Fitting a nanobody to an SRPBCC family protein

A binding site that mixes strands, arginines and greasy side chains poses an awkward chemical problem. Covering its hydrophobic surface is favorable, but polar groups buried along the way need partners to replace the water they lose. The site here, on an SRPBCC family protein from Actinomycetota, has that mixture, and the binder is a nanobody of 112 residues.

The target sequence, which may be one domain of the protein: MKQVQKHSTVEVEVDAVPEAVWAVVADVTRVGEWSHECRSVEWLAGADGAQGARPGARFRGRNRASIWTWSRTSEVLQADAPRTLVWRTLPTRLFPDSTEWRIELEPSGTGTRIRQSFHVVRAPWLLDRLYARLIPSHQDRDARLVEDLRRIGEVARSAVST

The starting nanobody: EVQLVESGGGLVQAGGSLRLSCVASGITGRSITMAWYRQPPGNERDWVATILFGFTLYADSVKGRFTVSRDNAKNTLYLQMNSLEPEDTATYYCWDEYYDIWGQGTLVTVSS

Predicted complex (target, then binder):
């Protein structure tokens, strides 16, 4: 029946240089400025949040969709400024699913092409069906992700102008 | 400010029943996951029961005797405790996964 979307890629052109876009996306504590779902993020103590995004750094995101709220811990897998950021949600006994997320930046004219992709690494059958039913946005994220990328561009452009 | 407040604890004889309540205030959404824990005197905090969406999970020691539920309209998590035993004596705590917060606890004492 209904299930969560297992993978996708979306792409947007924004009017900000790659370094300005990177400053927004790699500072995960700024996620609430642009994400449709993630309200806030904090670096975890073992990740040494003062050093920011680097492989092995962990962070907790607090999310909302519809009436539901939840949190997930993620680990940075790759952080190659200003081009590539990769992270993966960590499975737990309560949330045994896992998704890998990727943001890639390329210069494009005077701005940046942002590509965001994800793929579900693990999705236990019962939780997959439950999430799909109760959080319908997880059945098809594409439009919301495109909106997120556009907001990233706006935030990045505003930071430069101030 | 987000707060969890437990209530309904007290002194009860073995074989008795109690219903604990945990009222969440200062929230605007509904956490997918909430749980009950308990801390017996002089011991560590032990997991009792979890609700995840509508699924319920229980520690083996309480299966068949305890029931966790919630009333979404009242932002309240419940723990119905039946057939209480002296080993159930503990301070019971409510936990909200999204906020990662605990209530102050409510003491349950089961006399033999």
């Amino acid at each position: 029946m209904k299930q969560v979307q297992k993978h996708s890629t979306v792409e947007v052109e924004v009017d900000a240089v790659p370094e300005a876009v990177w400053a927004v996306v790699a500072d995960v504590t700024r996620v609430g400025e642009w994400s449709h779902e993630c309200r806030s993020v904090e670096w975890l103590a073992g990740a040494d949040g003062a050093q920011g995004a680097r492989p092995g750094a962990r962070f907790r995101g607090r999310n909302r969709a519809s009436i539901w709220t939840w949190s997930r811990t993620s680990e940075v897998l790759q952080a190659d400024a200003p081009r590539t950021l990769v992270w993966r949600t960590l499975p737990t006994r309560l949330f045994p699913d896992s998704t890998e997320w990727r943001i890639e930046l390329e210069p494009s004219g005077t701005g940046t092409r942002i590509r965001q992709s994800f793929h579900v690494v693990r999705a236990p059958w019962l939780l997959d069906r439950l999430y799909a039913r109760l959080i319908p946005s997880h059945q098809d994220r594409d439009a919301r992700l495109v909106e997120d990328l556009r907001r990233i561009g706006e935030v990045a452009r505003s930071a430069v102008s101030t | 400010e987000v707060q969890l407040v437990e209530s309904g604890g007290g002194l009860v004889q073995a074989g008795g029943s109690l219903r604990l309540s945990c009222v969440a205030s200062g929230i605007t959404g509904r956490s997918i996951t909430m749980a009950w824990y308990r801390q017996p005197p002089g011991n560590e905090r032990d997991w009792v029961a979890t609700i995840l969406f509508g699924f319920t999970l229980y520690a083996d020691s309480v299966k068949g005797r305890f029931t966790v539920s919630r009333d979404n309209a009242k932002n309240t998590l419940y723990l119905q405790m039946n057939s209480l035993e002296p080993e159930d004596t503990a301070t019971y705590y409510c936990w909200d996964e999204y906020y990662d917060i605990w209530g102050q606890g409510t003491l349950v004492t089961v006399s033999s």

All structures and binding effects here are computed by a model rather than measured. Numbering runs sequentially along each chain, without an antibody scheme. Each step mutates the current lead, the best design so far.

The first step is Y98I, in the binder's CDR3 loop, and predicted association with the target deteriorates sharply. Tyr98 lies against the target's Arg62, Thr69 and Trp70, and its backbone hydrogen bonds to Arg62. With isoleucine, the model cannot place the binder reliably. A branched aliphatic group may be a poor substitute for a flat ring here.

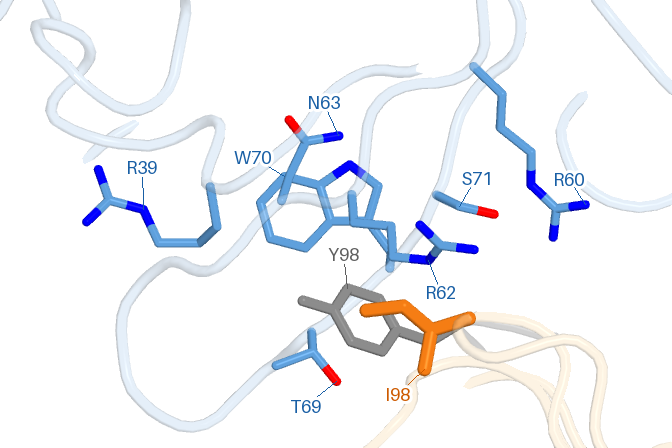
Y98I near target Arg62, Thr69 and Trp70, with the old side chain gray, the new one orange and target residues blue. The close-ups each come from a single predicted structure, whose polar contacts are dashed; the text follows the consensus of the predictions, so the two can differ.

Next is I32G, in CDR1: a much worse binder, by prediction. Ile32 nestles among the target's Trp68, Trp70 and Phe95 while pairing backbone to backbone with Thr69. The glycine variant has no dependable pose, plausibly because removing the side chain empties that space and loosens the loop.

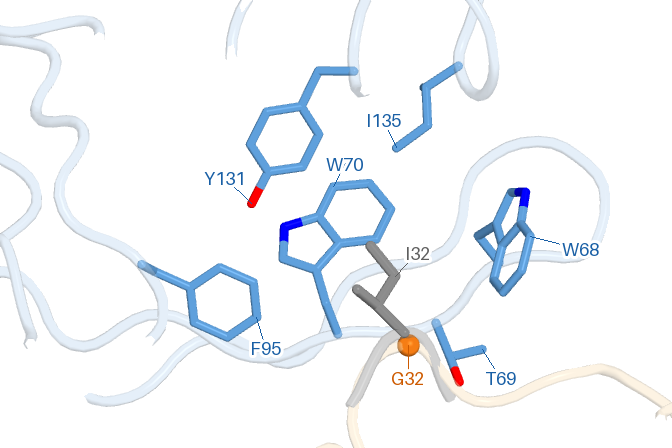
I32G laid onto the earlier pose, with target Trp68, Trp70 and Phe95.

Judged against the current lead, the R30P variant's modelled hold is neither firmer nor looser. Arg30, in CDR1, makes backbone hydrogen bonds to the target's Ile67 and Thr69 and touches Trp68. Proline, lacking an amide hydrogen, loses the Ile67 bond but rests against that residue and keeps the rest. Elsewhere, binder Gly29 bonds to target Thr69 and binder Arg70 meets target Trp68, while binder Trp95 leaves target Leu94. These changes may cancel, and the lead keeps arginine.

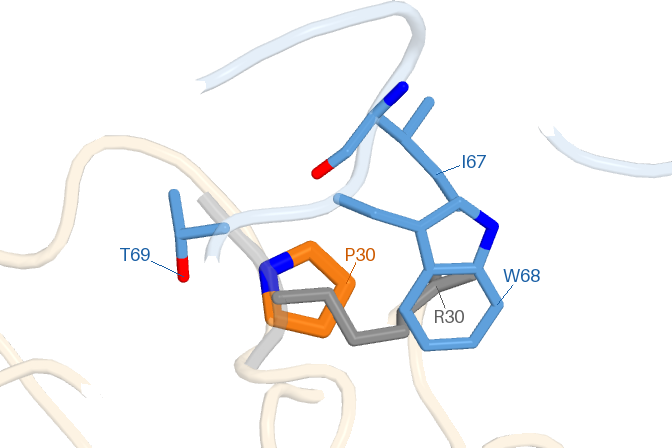
R30P beside target Ile67, Trp68 and Thr69.

Should the binder carry F53W, in CDR2, its affinity is expected to fall steeply. Phe53 sits between the target's Trp68 and a hydrophobic cluster of Leu130, Tyr131, Leu134 and Ile135. Tryptophan yields no trustworthy complex, suggesting that its larger ring does not fit.

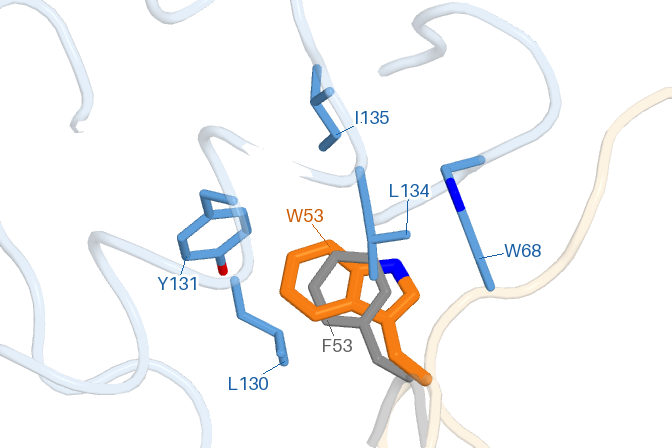
F53W laid onto the earlier pose, with target Trp68, Leu130, Tyr131 and Leu134.

In the model, the T28L variant looks like neither a better nor a worse binder than the current lead. This CDR1 position trades a backbone hydrogen bond to the target's Arg64 for packing against it, and binder Ser31 gains a bond to target Thr69. The exchange appears even, so threonine stays.

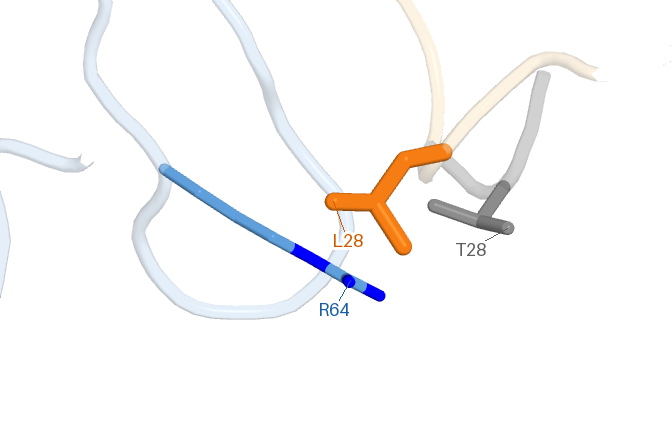
T28L next to target Arg64.

If F55M is tested, it is predicted to come out about level with the current lead. Phe55, in CDR2, touches the target's Leu130. Flexible methionine also reaches Leu126 and Leu127 on that helix, and binder Thr50 meets target Leu94. The wider contact brings no evident benefit, and the mutation is left behind.

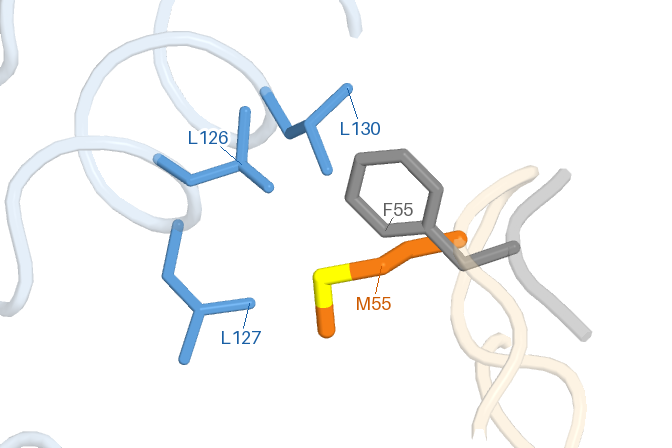
F55M with target Leu126, Leu127 and Leu130.

With I32W and Y99W together, computed association deteriorates greatly. Trp32 keeps the isoleucine's contacts and extends to the target's Tyr131, Leu134 and Ile135, while binder position 99 only grazes target Arg62 before and after. Binder Leu52 gains target Phe95, but binder Phe53 and Trp95 lose target Ile135 and Leu94, respectively. Trp32 may crowd its neighbors, though this step cannot separate the mutations.

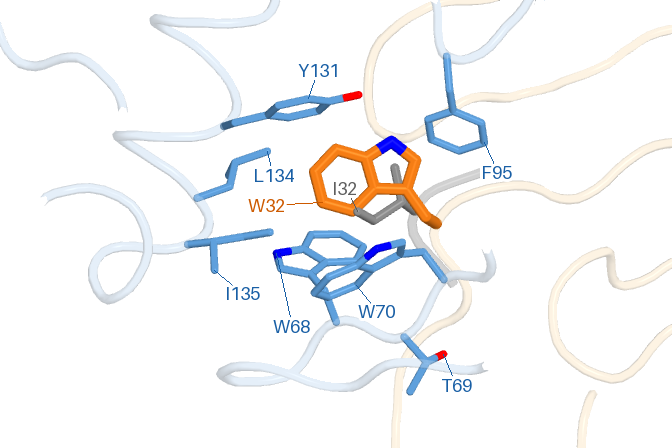
I32W among target Trp68, Trp70, Phe95, Tyr131, Leu134 and Ile135.

Then comes E97Q, in CDR3: a better predicted binder. Glu97 hydrogen bonds to the side chain and backbone of the target's Ser71 and leans on Phe95. Glutamine preserves all this and adds a bond from its own backbone to Ser71. A neutral amide is probably also cheaper to bury beside an aromatic ring than a carboxylate. This variant becomes the current lead.

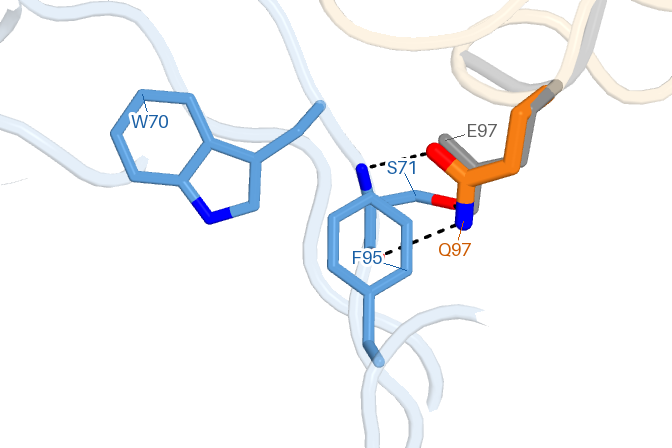
E97Q with target Trp70, Ser71 and Phe95.

Against that lead, the I32E variant's modelled hold is far looser. Glutamate retains the backbone pairing with the target's Thr69 and contact with Trp70, and even hydrogen bonds to Tyr131, but it gives up Trp68 and Phe95. Binder Tyr98 also slips off target Asn63. The new bond likely cannot repay the cost of putting a charge among aromatic rings.

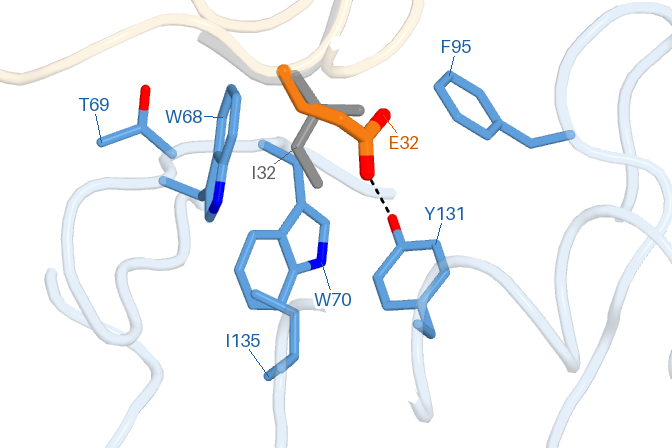
I32E among target Trp68, Trp70, Phe95 and Tyr131.

Should the binder carry Y98V, its predicted affinity will fall. Valine still touches the target's Arg62, Thr69 and Trp70, but loses Asn63, and its backbone bonds to Ser71 instead of Arg62. Binder Tyr99 settles against target Arg62 without making up the difference. Touching much the same residues seems to be no match for covering them with a ring.

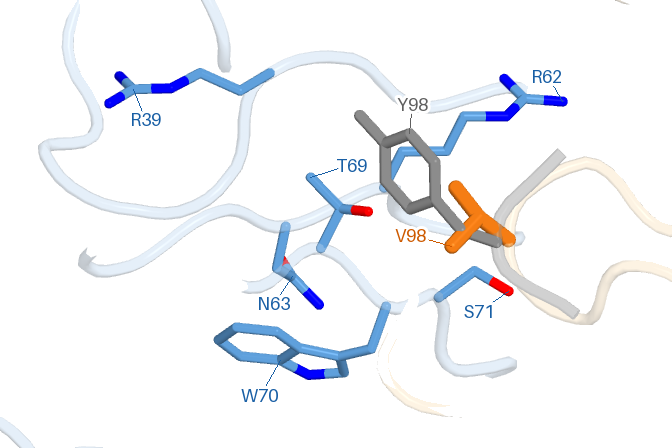
Y98V with target Arg62, Asn63, Thr69, Trp70 and Ser71.

The F53V variant looks, in the model, like a far worse binder than the current lead. Phe53 spans the target's Trp68, Leu130, Tyr131 and Leu134, whereas valine leaves the binding arrangement uncertain. It is presumably too short to bridge strand and helix.

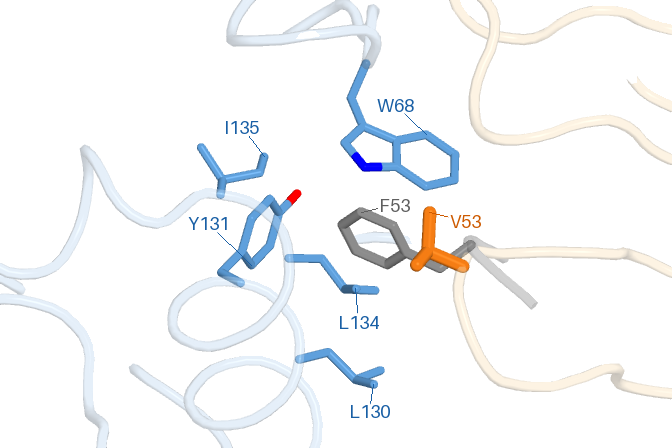
F53V laid onto the earlier pose, with target Trp68, Leu130, Tyr131 and Leu134.

If Y98R is tested, it is expected to come out far behind the current lead. Tyrosine's seat on the target's Arg62, Asn63, Thr69 and Trp70 gives way to no convincing pose. As with isoleucine and valine, the missing ring is a likely cause, perhaps compounded by repulsion from the target's arginines.

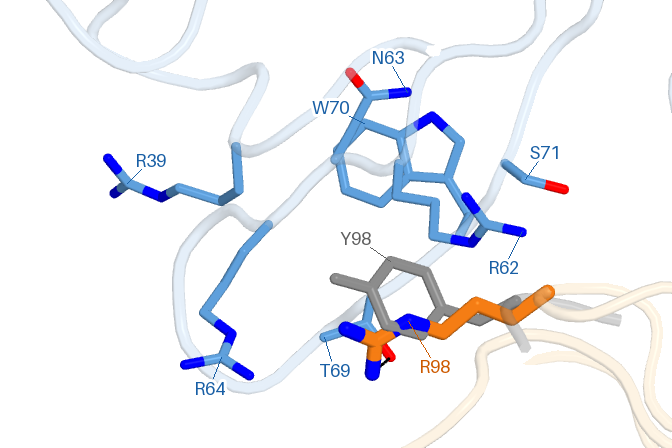
Y98R near target Arg39, Arg62, Arg64 and Trp70.

With F53L and D100E, predicted association deteriorates. Leu53 reaches the same target residues as phenylalanine, and Glu100 keeps the salt bridge to target Arg60 while adding packing against it. Binder Phe55 gains target Leu126, and binder Tyr98 loses target Asn63. These contacts do not clearly explain the decline, and neither mutation can be blamed alone.

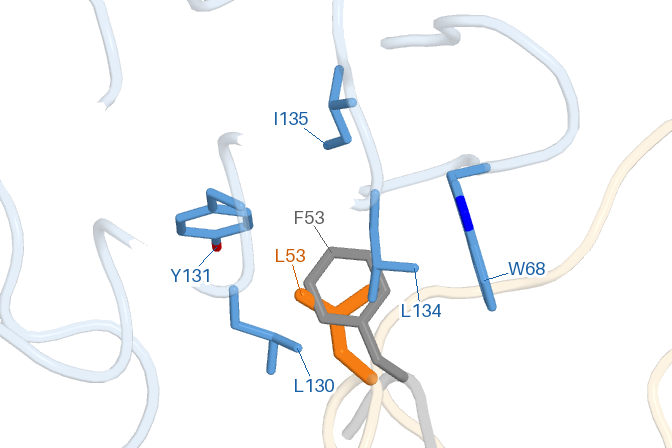
F53L among target Trp68, Leu130, Tyr131 and Leu134.

Next is G54F, in CDR2: a better binder, by prediction. Gly54 has no lasting contact with the target, while phenylalanine reaches its Trp68 and Leu134. The ring probably enlarges the hydrophobic patch already covered by binder Phe53. It joins E97Q in the current lead.

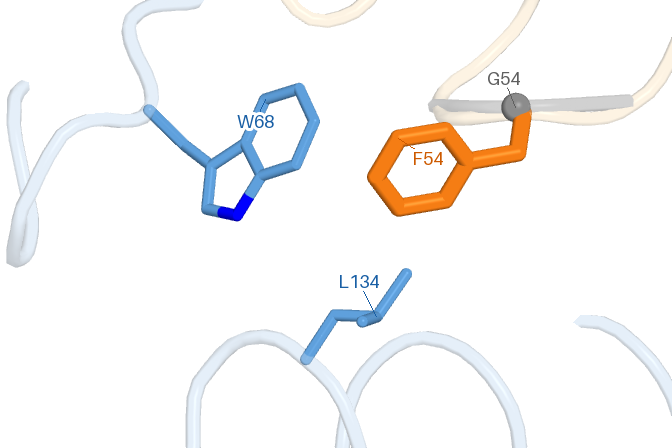
G54F beside target Trp68 and Leu134.

Judged against that lead, the variant with R30V and L52F has a firmer modelled hold. Val30 keeps arginine's backbone bonds to the target's Ile67 and Thr69 and its contact with Ile67 and Trp68. In CDR2, Leu52 only brushes the target, whereas Phe52 presses against its Phe95, Leu127, Leu130 and Tyr131. Fuller packing is a plausible explanation, but neither mutation is tried alone, so the credit belongs to the pair. Both are kept.

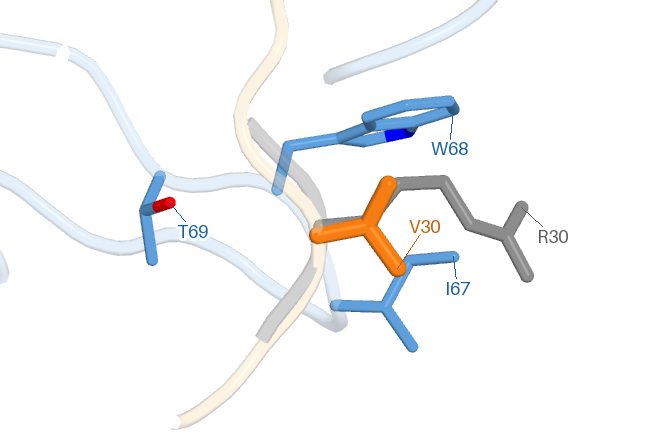
R30V beside target Ile67, Trp68 and Thr69.

The best design overall carries R30V, L52F, G54F and E97Q. It is predicted to bind far better than the start, with a confidently modelled interface.

Its sequence: EVQLVESGGGLVQAGGSLRLSCVASGITGVSITMAWYRQPPGNERDWVATIFFFFTLYADSVKGRFTVSRDNAKNTLYLQMNSLEPEDTATYYCWDQYYDIWGQGTLVTVSS

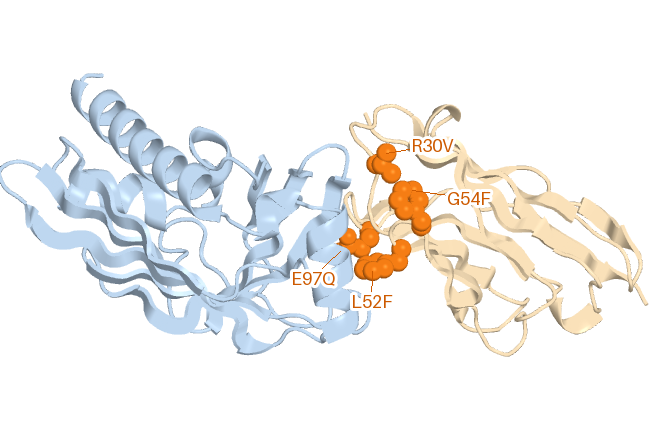
The final complex, with the target pale blue, the binder pale orange and side chains that differ from the start as orange spheres.

The predictions favor a binder that pairs its CDR1 backbone with the target's Ile67 and Thr69. Binder positions 28 and 30 tolerate the replacements tried, but position 32 does best with the medium, hydrophobic isoleucine. Glycine and glutamate fare badly there, as does tryptophan in a double mutant. Over the target's helix and Trp68, the predictions favor phenylalanines at binder positions 52 through 55, with methionine about as good at 55. Phe53 appears closely matched to its space, so both tryptophan and valine are best avoided.

In CDR3, the favored arrangement is a neutral Gln97 bonding to target Ser71, an aromatic Tyr98 against target Arg62 and Trp70, and an acidic Asp100 facing target Arg60. Overall, the predictions reward keeping the binder's Ile32, Phe53 and Tyr98, avoiding charge or large size changes at those anchors, and adding hydrophobic surface where neighboring positions fall short of the target.